The target, a response regulator receiver domain protein from Mitsuokella, had this sequence: MLHIAICDDQPDQIRSIRQSSERYFQDKQDTVSYETFDNAFSFVDTINQGAIFDIVLLDVCMPGILGTEVAQELRKFSSSTEIIFLTTSDEFAMDAFAVKATDYLLKPFTQSQFNQAMDRAIAFIRQRSSAKIMLRLVGGGLCIEEISQILYFESHGHILQVHLADGTVLETRKSGQEIKDELDKIASGQFASPNKGYLVNLAAVHIIKADYVEIAGQKLPLGKRKYRMFQEIYFRFMFSSTTI

The starting design, a 66-residue minibinder, had this one: MSSRRSEREEDRLFLETMLEVLEQAIEENERQLENNPGLSQEEIYDIEHKIQKLQILAKQVKKRLQ

Predicted structure:
Amino acid sequence: MLHIAICDDQPDQIRSIRQSSERYFQDKQDTVSYETFDNAFSFVDTINQGAIFDIVLLDVCMPGILGTEVAQELRKFSSSTEIIFLTTSDEFAMDAFAVKATDYLLKPFTQSQFNQAMDRAIAFIRQRSSAKIMLRLVGGGLCIEEISQILYFESHGHILQVHLADGTVLETRKSGQEIKDELDKIASGQFASPNKGYLVNLAAVHIIKADYVEIAGQKLPLGKRKYRMFQEIYFRFMFSSTTI
Amino acid sequence: MSSRRSEREEDRLFLETMLEVLEQAIEENERQLENNPGLSQEEIYDIEHKIQKLQILAKQVKKRLQ
Repeated sequence: MLHIAICDDQPDQIRSIRQSSERYFQDKQDTVSYETFDNAFSFVDTINQGAIFDIVLLDVCMPGILGTEVAQELRKFSSSTEIIFLTTSDEFAMDAFAVKATDYLLKPFTQSQFNQAMDRAIAFIRQRSSAKIMLRLVGGGLCIEEISQILYFESHGHILQVHLADGTVLETRKSGQEIKDELDKIASGQFASPNKGYLVNLAAVHIIKADYVEIAGQKLPLGKRKYRMFQEIYFRFMFSSTTI
Repeated sequence: MSSRRSEREEDRLFLETMLEVLEQAIEENERQLENNPGLSQEEIYDIEHKIQKLQILAKQVKKRLQ
């Protein structure tokens, strides 16, 4: 079952957006539940109480708080929720990019444009569920990890530390190149090296500065001669998988 | 204030790199429309919509570079 939130302060917009989503799923096998919010603060409170949505259809210009600020709050709890902005203004496209929105649709939008955004959201949801890597652990044992839960790899000689989103650090005997070759088969272009001994999940990157990349509050070294090349790799990843 | 100047230079380089990649992505999608006469109407709409979204973002990046 897919859980979809719709947040817009105008009731007629909520109805219109819900109808567009119902039309999209009419010939699909997916079971969908909707929760609607005509108040951005009510939606934020629901998120803060632990509600989980697969897709959020979100207006930007709402009383008291911007939808892009609502999305920032959501990202504190979920990096994987697919966010589609539906708004009359193009002024917030950079903010939408910064929160890793799936799409940014200008009103009025066509059903075809809406369907395209939903197709992308569903594709990401399904791909995350199937993308896994097997790790043979130091000290014995086998672990299967979802790629979406991997933040970065850190090399220490012949041991590779795997940093997970939950704070867990696993250790495996592989080189950084061996793991990159495996990841490129499963999720080509999703992992890149900001510095020797590091391989990072580009989807987890929060900040890129001249001398570091920040992931989950951790600052990883970025080689100054790699700064521009790493930015280009990051933007190509972001624009190839999302439009905004 | 060396760090403030350094931060402004980084922000500008970030935006310049972003704009370059956006413009390349727009050109690549425009070439798909030009070079693929066998595209379905749905495929054409999809590519045109992607170009529009990239152009919106490029517009906002250009404004910040001014």

Every structure and outcome here came from a computational prediction, and none was measured in a laboratory. Residues numbered up to 66 below are the binder's, and those from 90 upward are the target's.

The binder laid two helices across a hydrophobic patch formed by the target's Met94, Phe97, Phe235 and Phe239. Around it ran a polar rim, with Arg228, Gln231, Glu232 and Arg236 beside the binder's first helix, and Asp90, Asp103, Gln113 and Gln116 beside its second. Each round mutated the running best, initially the starting design.

Round 1 changed Phe14 to Arg, Lys53 to Tyr and Leu57 to Ser. In the first helix, Phe14 had rested against Phe235. In the second, Lys53 had formed a salt bridge with Asp103, and Leu57 had nestled among Ala93, Met94, Phe97 and Phe239. In the model, the trio appeared to leave the binder far worse at binding the target. No reliable pose emerged. Putting polar groups against a hydrophobic patch was a plausible cause, though no single mutation could be blamed.

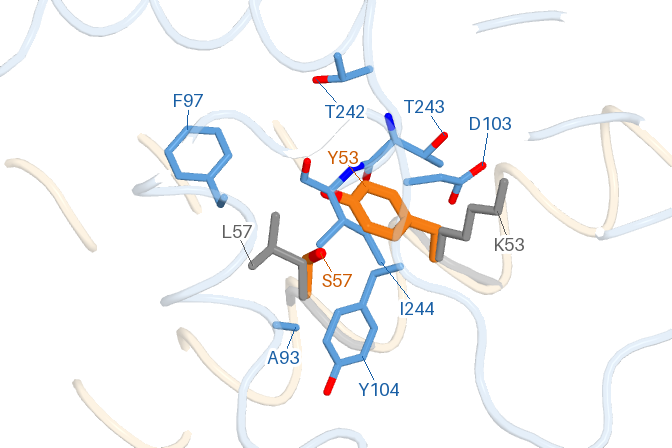
Lys53 to Tyr and Leu57 to Ser overlaid on the earlier pose, with old side chains gray, new ones orange, and target residues including Phe97 and Asp103 blue. Throughout, dashed lines are the polar contacts of just the one model drawn; the text counts only contacts that most of the models share.

Round 2 changed Phe14 to Tyr, Met18 to Phe and Leu57 to Ile. All three faced the patch, where Met18 had touched Met94, Phe97, Phe235 and Phe239. The mutations likely made the binder looser than the running best. Again it could not be placed with confidence. These side chains remained largely hydrophobic, suggesting that shape mattered too.

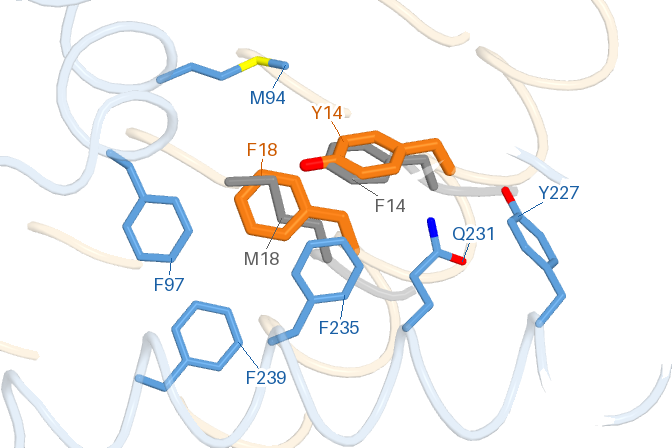
Met18 to Phe and Phe14 to Tyr, with the target's Met94, Phe97, Phe235 and Phe239.

Round 3 changed Ala25 to Val, at a first-helix position with no consistent target contact. Predicted affinity improved, and this became the running best. Val25 only grazed Arg236, while Gln60 stopped leaning on Asp90. The larger side chain may have filled space at the edge of the interface, but the contacts explained little.

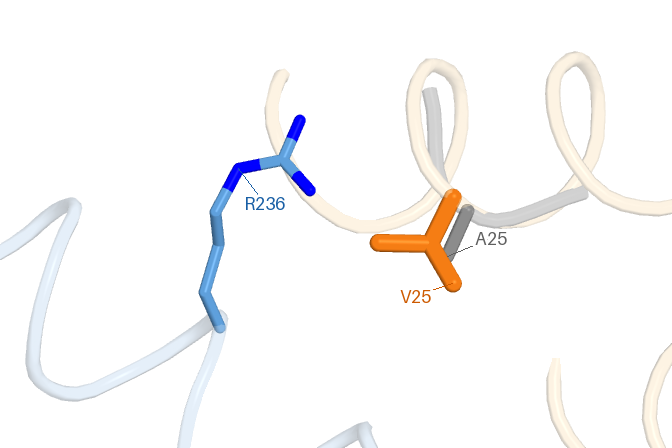
Ala25 to Val, with the target's Arg236.

Round 4 changed Ser2 to Leu and Lys50 to Asp. Ser2, in a loop, had no lasting contact, while Lys50 on the second helix had brushed Phe239, Ser240 and Ser241. As far as modelled binding went, the pair was neutral, and it was not kept. Leu2 found no partner, and Asp50 hydrogen-bonded to Gln116, perhaps gaining little over a bond to water.

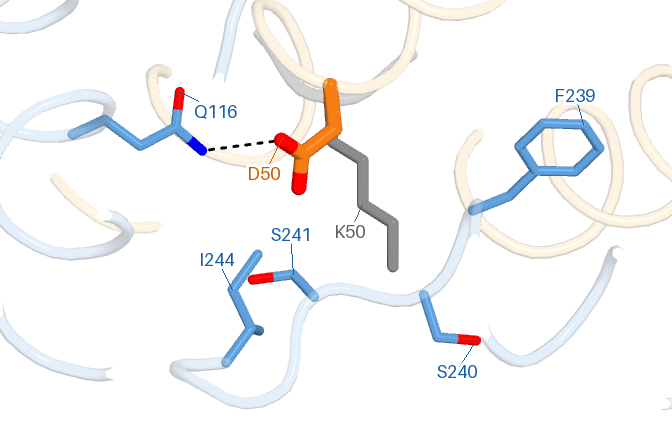
Lys50 to Asp, with the target's Gln116, Phe239, Ser240 and Ser241.

Round 5 changed Lys50 to Asp alone, starting from the same light contacts. In the model, this appeared to leave binding no better or worse, so Lys50 stayed. Asp50 bonded to Gln116 and Ser241 and formed a salt bridge with Arg120. The cost of stripping water from charged groups may have cancelled those gains.

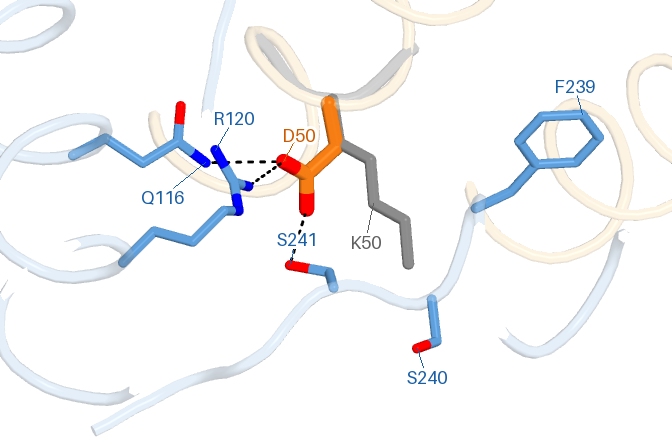
Lys50 to Asp, with the target's Gln116, Arg120 and Ser241.

Round 6 changed Thr17 to Ile and Asp46 to Ala. On the first helix, Thr17 had hydrogen-bonded to Gln231 and touched Glu232 and Phe235. On the second, Asp46 had lain against Gln116, bonding through its own backbone. The result was likely neither tighter nor looser, and was set aside. Ile17 met Arg228, Gln231 and Phe235, Ala46 met Ile244, and Lys53 lost its salt bridge. New packing may have balanced lost polar contacts.

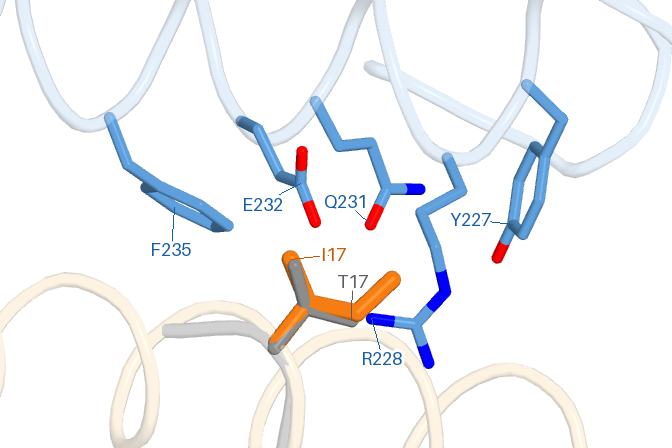
Thr17 to Ile, with the target's Arg228, Gln231 and Phe235.

Round 7 changed Val21 to Trp, where the first helix had fitted against Glu232, Phe235, Arg236 and Phe239. Computed affinity was greatly reduced. Trp21 still reached all but Glu232, yet Gln24 and Glu28 both lost their bonds to Arg236. The bulky ring probably disturbed a closely fitted region.

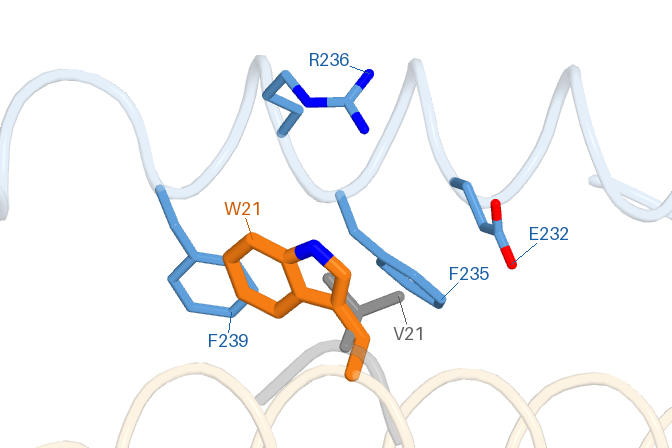
Val21 to Trp, with the target's Glu232, Phe235, Arg236 and Phe239.

Round 8 changed Asp46 to Thr and Lys53 to Gln, whose partners had been Gln116 and Asp103, respectively. For predicted binding, the pair was beneficial, and both were carried forward. Thr46 hydrogen-bonded to Gln116 and Gln53 to Asp103, while Ile56 gained contact with Tyr104 and Gln60 engaged Asp90 more fully. Neutral side chains may have suited a rim bearing both Asp103 and Arg120, although neither mutation was tested alone.

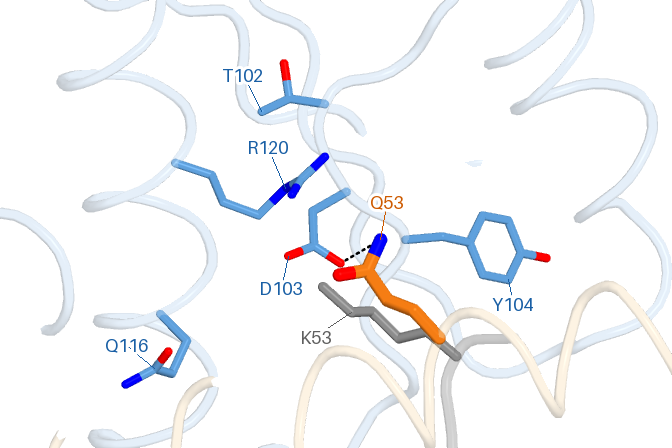
Lys53 to Gln, with the target's Asp103, Tyr104 and Arg120.

Round 9 changed Glu43 to Gln, Tyr45 to Ala and Thr46 to Ala, early in the second helix. Glu43 had lacked a steady partner, Tyr45 had skimmed Ser112 and Gln116, and Thr46 had bonded to Gln116. In the model, the set appeared to leave the binder better at binding, and it became the running best. Gln43 stayed free and both alanines merely brushed Gln116, but Ile47 now settled against Ile244. Small, helix-favoring alanines may have helped this end seat itself, though the credit belonged to the whole set.

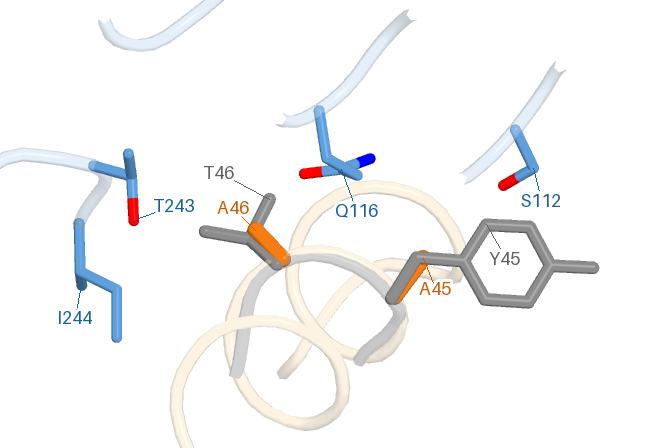
Thr46 to Ala and Tyr45 to Ala, with the target's Ser112, Gln116 and Ile244.

Round 10 changed Met1 to Ser at the binder's tip, which had no regular contact with the target. This likely made the binder neither tighter nor looser, and Met1 stayed. Ser1 was equally uninvolved, probably explaining the outcome, although the contact between Ile47 and Ile244 disappeared.

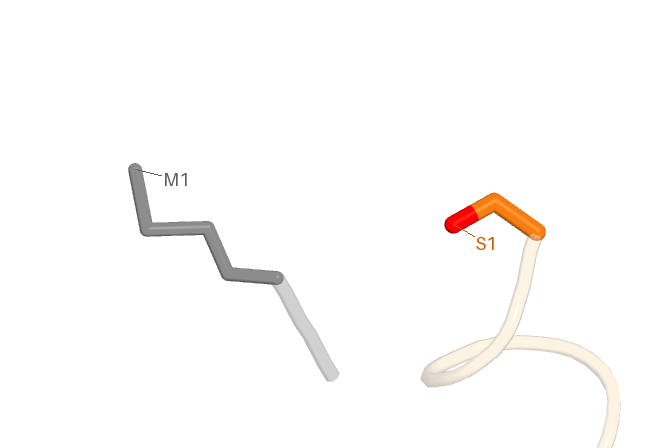
Met1 to Ser, with the old binder overlaid on the new pose and no target residue near enough to draw.

Round 11 changed Thr17 to Glu and Val61 to Leu. By now Thr17 hydrogen-bonded to Arg228 while touching Gln231, Glu232 and Phe235, and Val61 on the second helix touched Met94. Predicted affinity fell sharply. Glu17 formed a salt bridge with Arg228 and Leu61 still met Met94, but Glu10 and Leu13 lost their packing against Ala210 and Tyr227. Either mutation might have shifted the first helix.

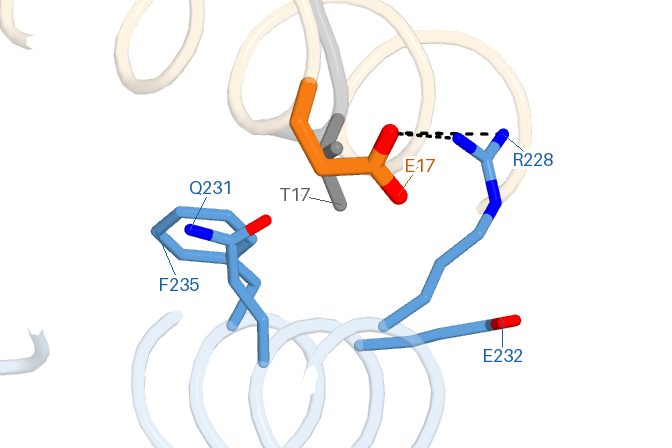
Thr17 to Glu, with the target's Arg228, Gln231, Glu232 and Phe235.

Round 12 changed His49 to Gln. This second-helix histidine had hydrogen-bonded to Asp103 and lain against it, Gln113 and Gln116. As far as computed binding went, the mutation was detrimental. Gln49 bonded to the backbone of Gln113 but let go of Asp103, and Gln53 lost a bond to the backbone of Tyr104. The ring probably helped organize this polar network.

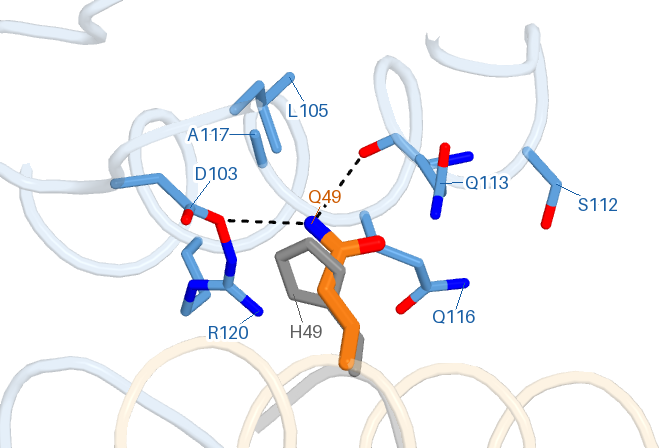
His49 to Gln, with the target's Asp103, Gln113 and Gln116.

Round 13 changed Ile47 to Leu and Lys50 to Asp. Ile47 had touched Ile244, and Lys50 now bonded to the backbone of Phe239. In the model, binding appeared no better or worse, and neither was kept. Leu47 retained Ile244 and Asp50 bonded to Ser241, plausibly even exchanges, although Gln53 lost its bonds to Asp103 and Tyr104.

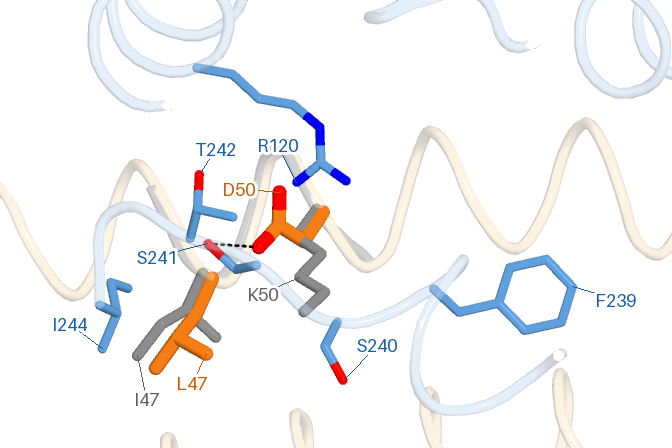
Lys50 to Asp and Ile47 to Leu, with the target's Phe239, Ser241 and Ile244.

Round 14 changed Ala45 to Tyr, Lys50 to Thr and Val61 to Ile. Ala45 had grazed Gln116, Lys50 had held the backbone of Phe239, and Val61 had touched Met94. Together the mutations likely made a much looser binder. Tyr45 made only glancing contacts, Thr50 bonded to Arg120 and Ser241, and Ile61 stayed on Met94, but Glu10 and Leu13 parted from Ala210 and Tyr227. As in round 11, extra bulk at position 61 might have tilted the binder, though it was never isolated.

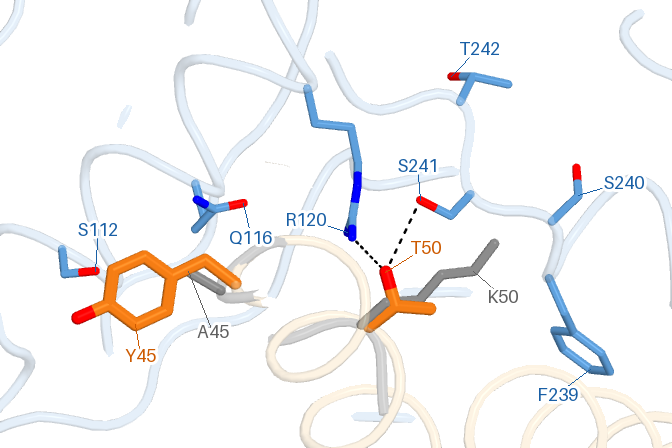
Lys50 to Thr and Ala45 to Tyr, with the target's Ser112, Gln116, Arg120 and Ser241.

Round 15 changed Thr17 to Lys and Ala46 to Leu. Thr17 had bonded to Arg228, while Ala46 had scarcely reached Gln116. Expected affinity was greatly reduced. Leu46 remained peripheral, and Lys17 paired with Glu232 but sat near the positive Arg228, which lost its salt bridge to Glu20. Leu13 also left Tyr227. Charge repulsion was a plausible contributor.

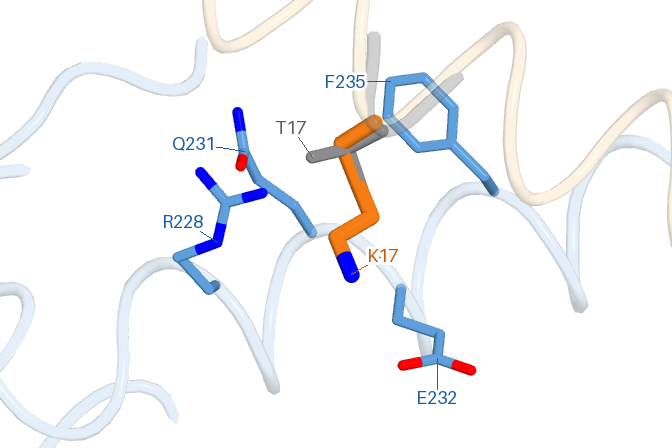
Thr17 to Lys, with the target's Arg228 and Glu232.

Round 16 changed Val21 to Ala and Arg64 to Gln. Val21 had sat among Glu232, Phe235, Arg236 and Phe239, and Arg64, late in the second helix, had rested on Met94. For modelled binding, the pair was highly detrimental. Gln64 kept Met94, whereas Ala21 reached only Phe239. An underfilled space at position 21 seemed the likelier cause, though Gln64 could not be excluded.

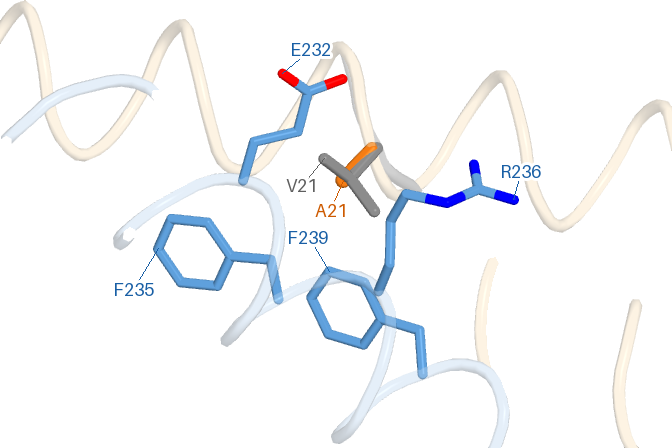
Val21 to Ala, with the target's Glu232, Phe235, Arg236 and Phe239.

Round 17 changed Thr17 to His, Glu42 to Arg and Gln60 to Lys. Thr17 had bonded to Arg228. On the second helix, Glu42 had sat near the similarly charged Asp119, and Gln60 had touched Glu91 and bonded to both backbone and side chain of Asp90. In the model, the binder appeared far worse at binding. His17 bonded to Gln231, Arg42 brushed Gln116, and Lys60 formed a salt bridge with Asp90, while Leu13 and Ile47 lost their packing. Crowding at position 17 or losing the glutamine's bonds could have been responsible.

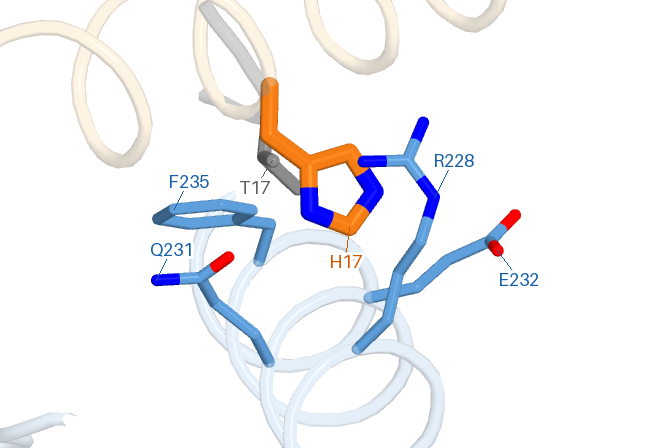
Thr17 to His, with the target's Arg228, Gln231, Glu232 and Phe235.

Round 18 changed Glu10 to Phe. Early in the first helix, Glu10 had lain against Ala210 and hydrogen-bonded to its backbone. The mutation likely made the binder looser than the running best. Phe10 found no stable contact, suggesting that a polar anchor had been lost with no packing in return.

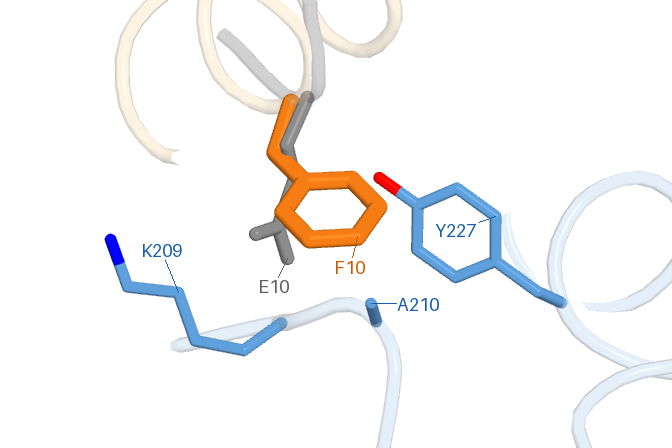
Glu10 to Phe, with the target's Lys209, Ala210 and Tyr227.

The best design overall came from round 9: MSSRRSEREEDRLFLETMLEVLEQVIEENERQLENNPGLSQEQIAAIEHKIQQLQILAKQVKKRLQ

It carried Ala25 to Val, Glu43 to Gln, Tyr45 to Ala, Asp46 to Ala and Lys53 to Gln, and was predicted to bind far better than the start. In its confidently modelled interface, Val25 rested against Phe239.

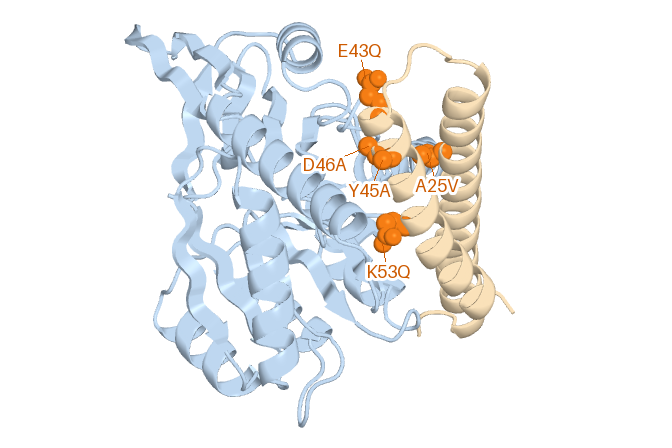
The final complex, with the target pale blue, the binder pale orange and side chains that differ from the start as orange spheres.

Taken together, the predictions favored a closely fitted hydrophobic face, with the binder's Phe14, Met18, Val21, Leu22, Val25, Leu54, Leu57 and Val61 covering the target's patch. Valine suited position 25 better than alanine, and position 21 far better than tryptophan. Combinations that shrank Val21, enlarged Val61, or replaced Phe14 and Leu57 were all disfavored. Position 17 accommodated threonine or, in one pairing, isoleucine, whereas every combination placing Glu, Lys or His there fared much worse.

At the rim, the predictions favored Glu10 against Ala210, His49 and a neutral Gln53 against Asp103, and small side chains at positions 45 and 46. The best design also kept Glu20 and Glu28 opposite Arg228 and Arg236, and Lys59 and Gln60 beside Asp90. The move to avoid was trading this fit for an extra salt bridge, since no variant whose new side chain formed one improved predicted binding.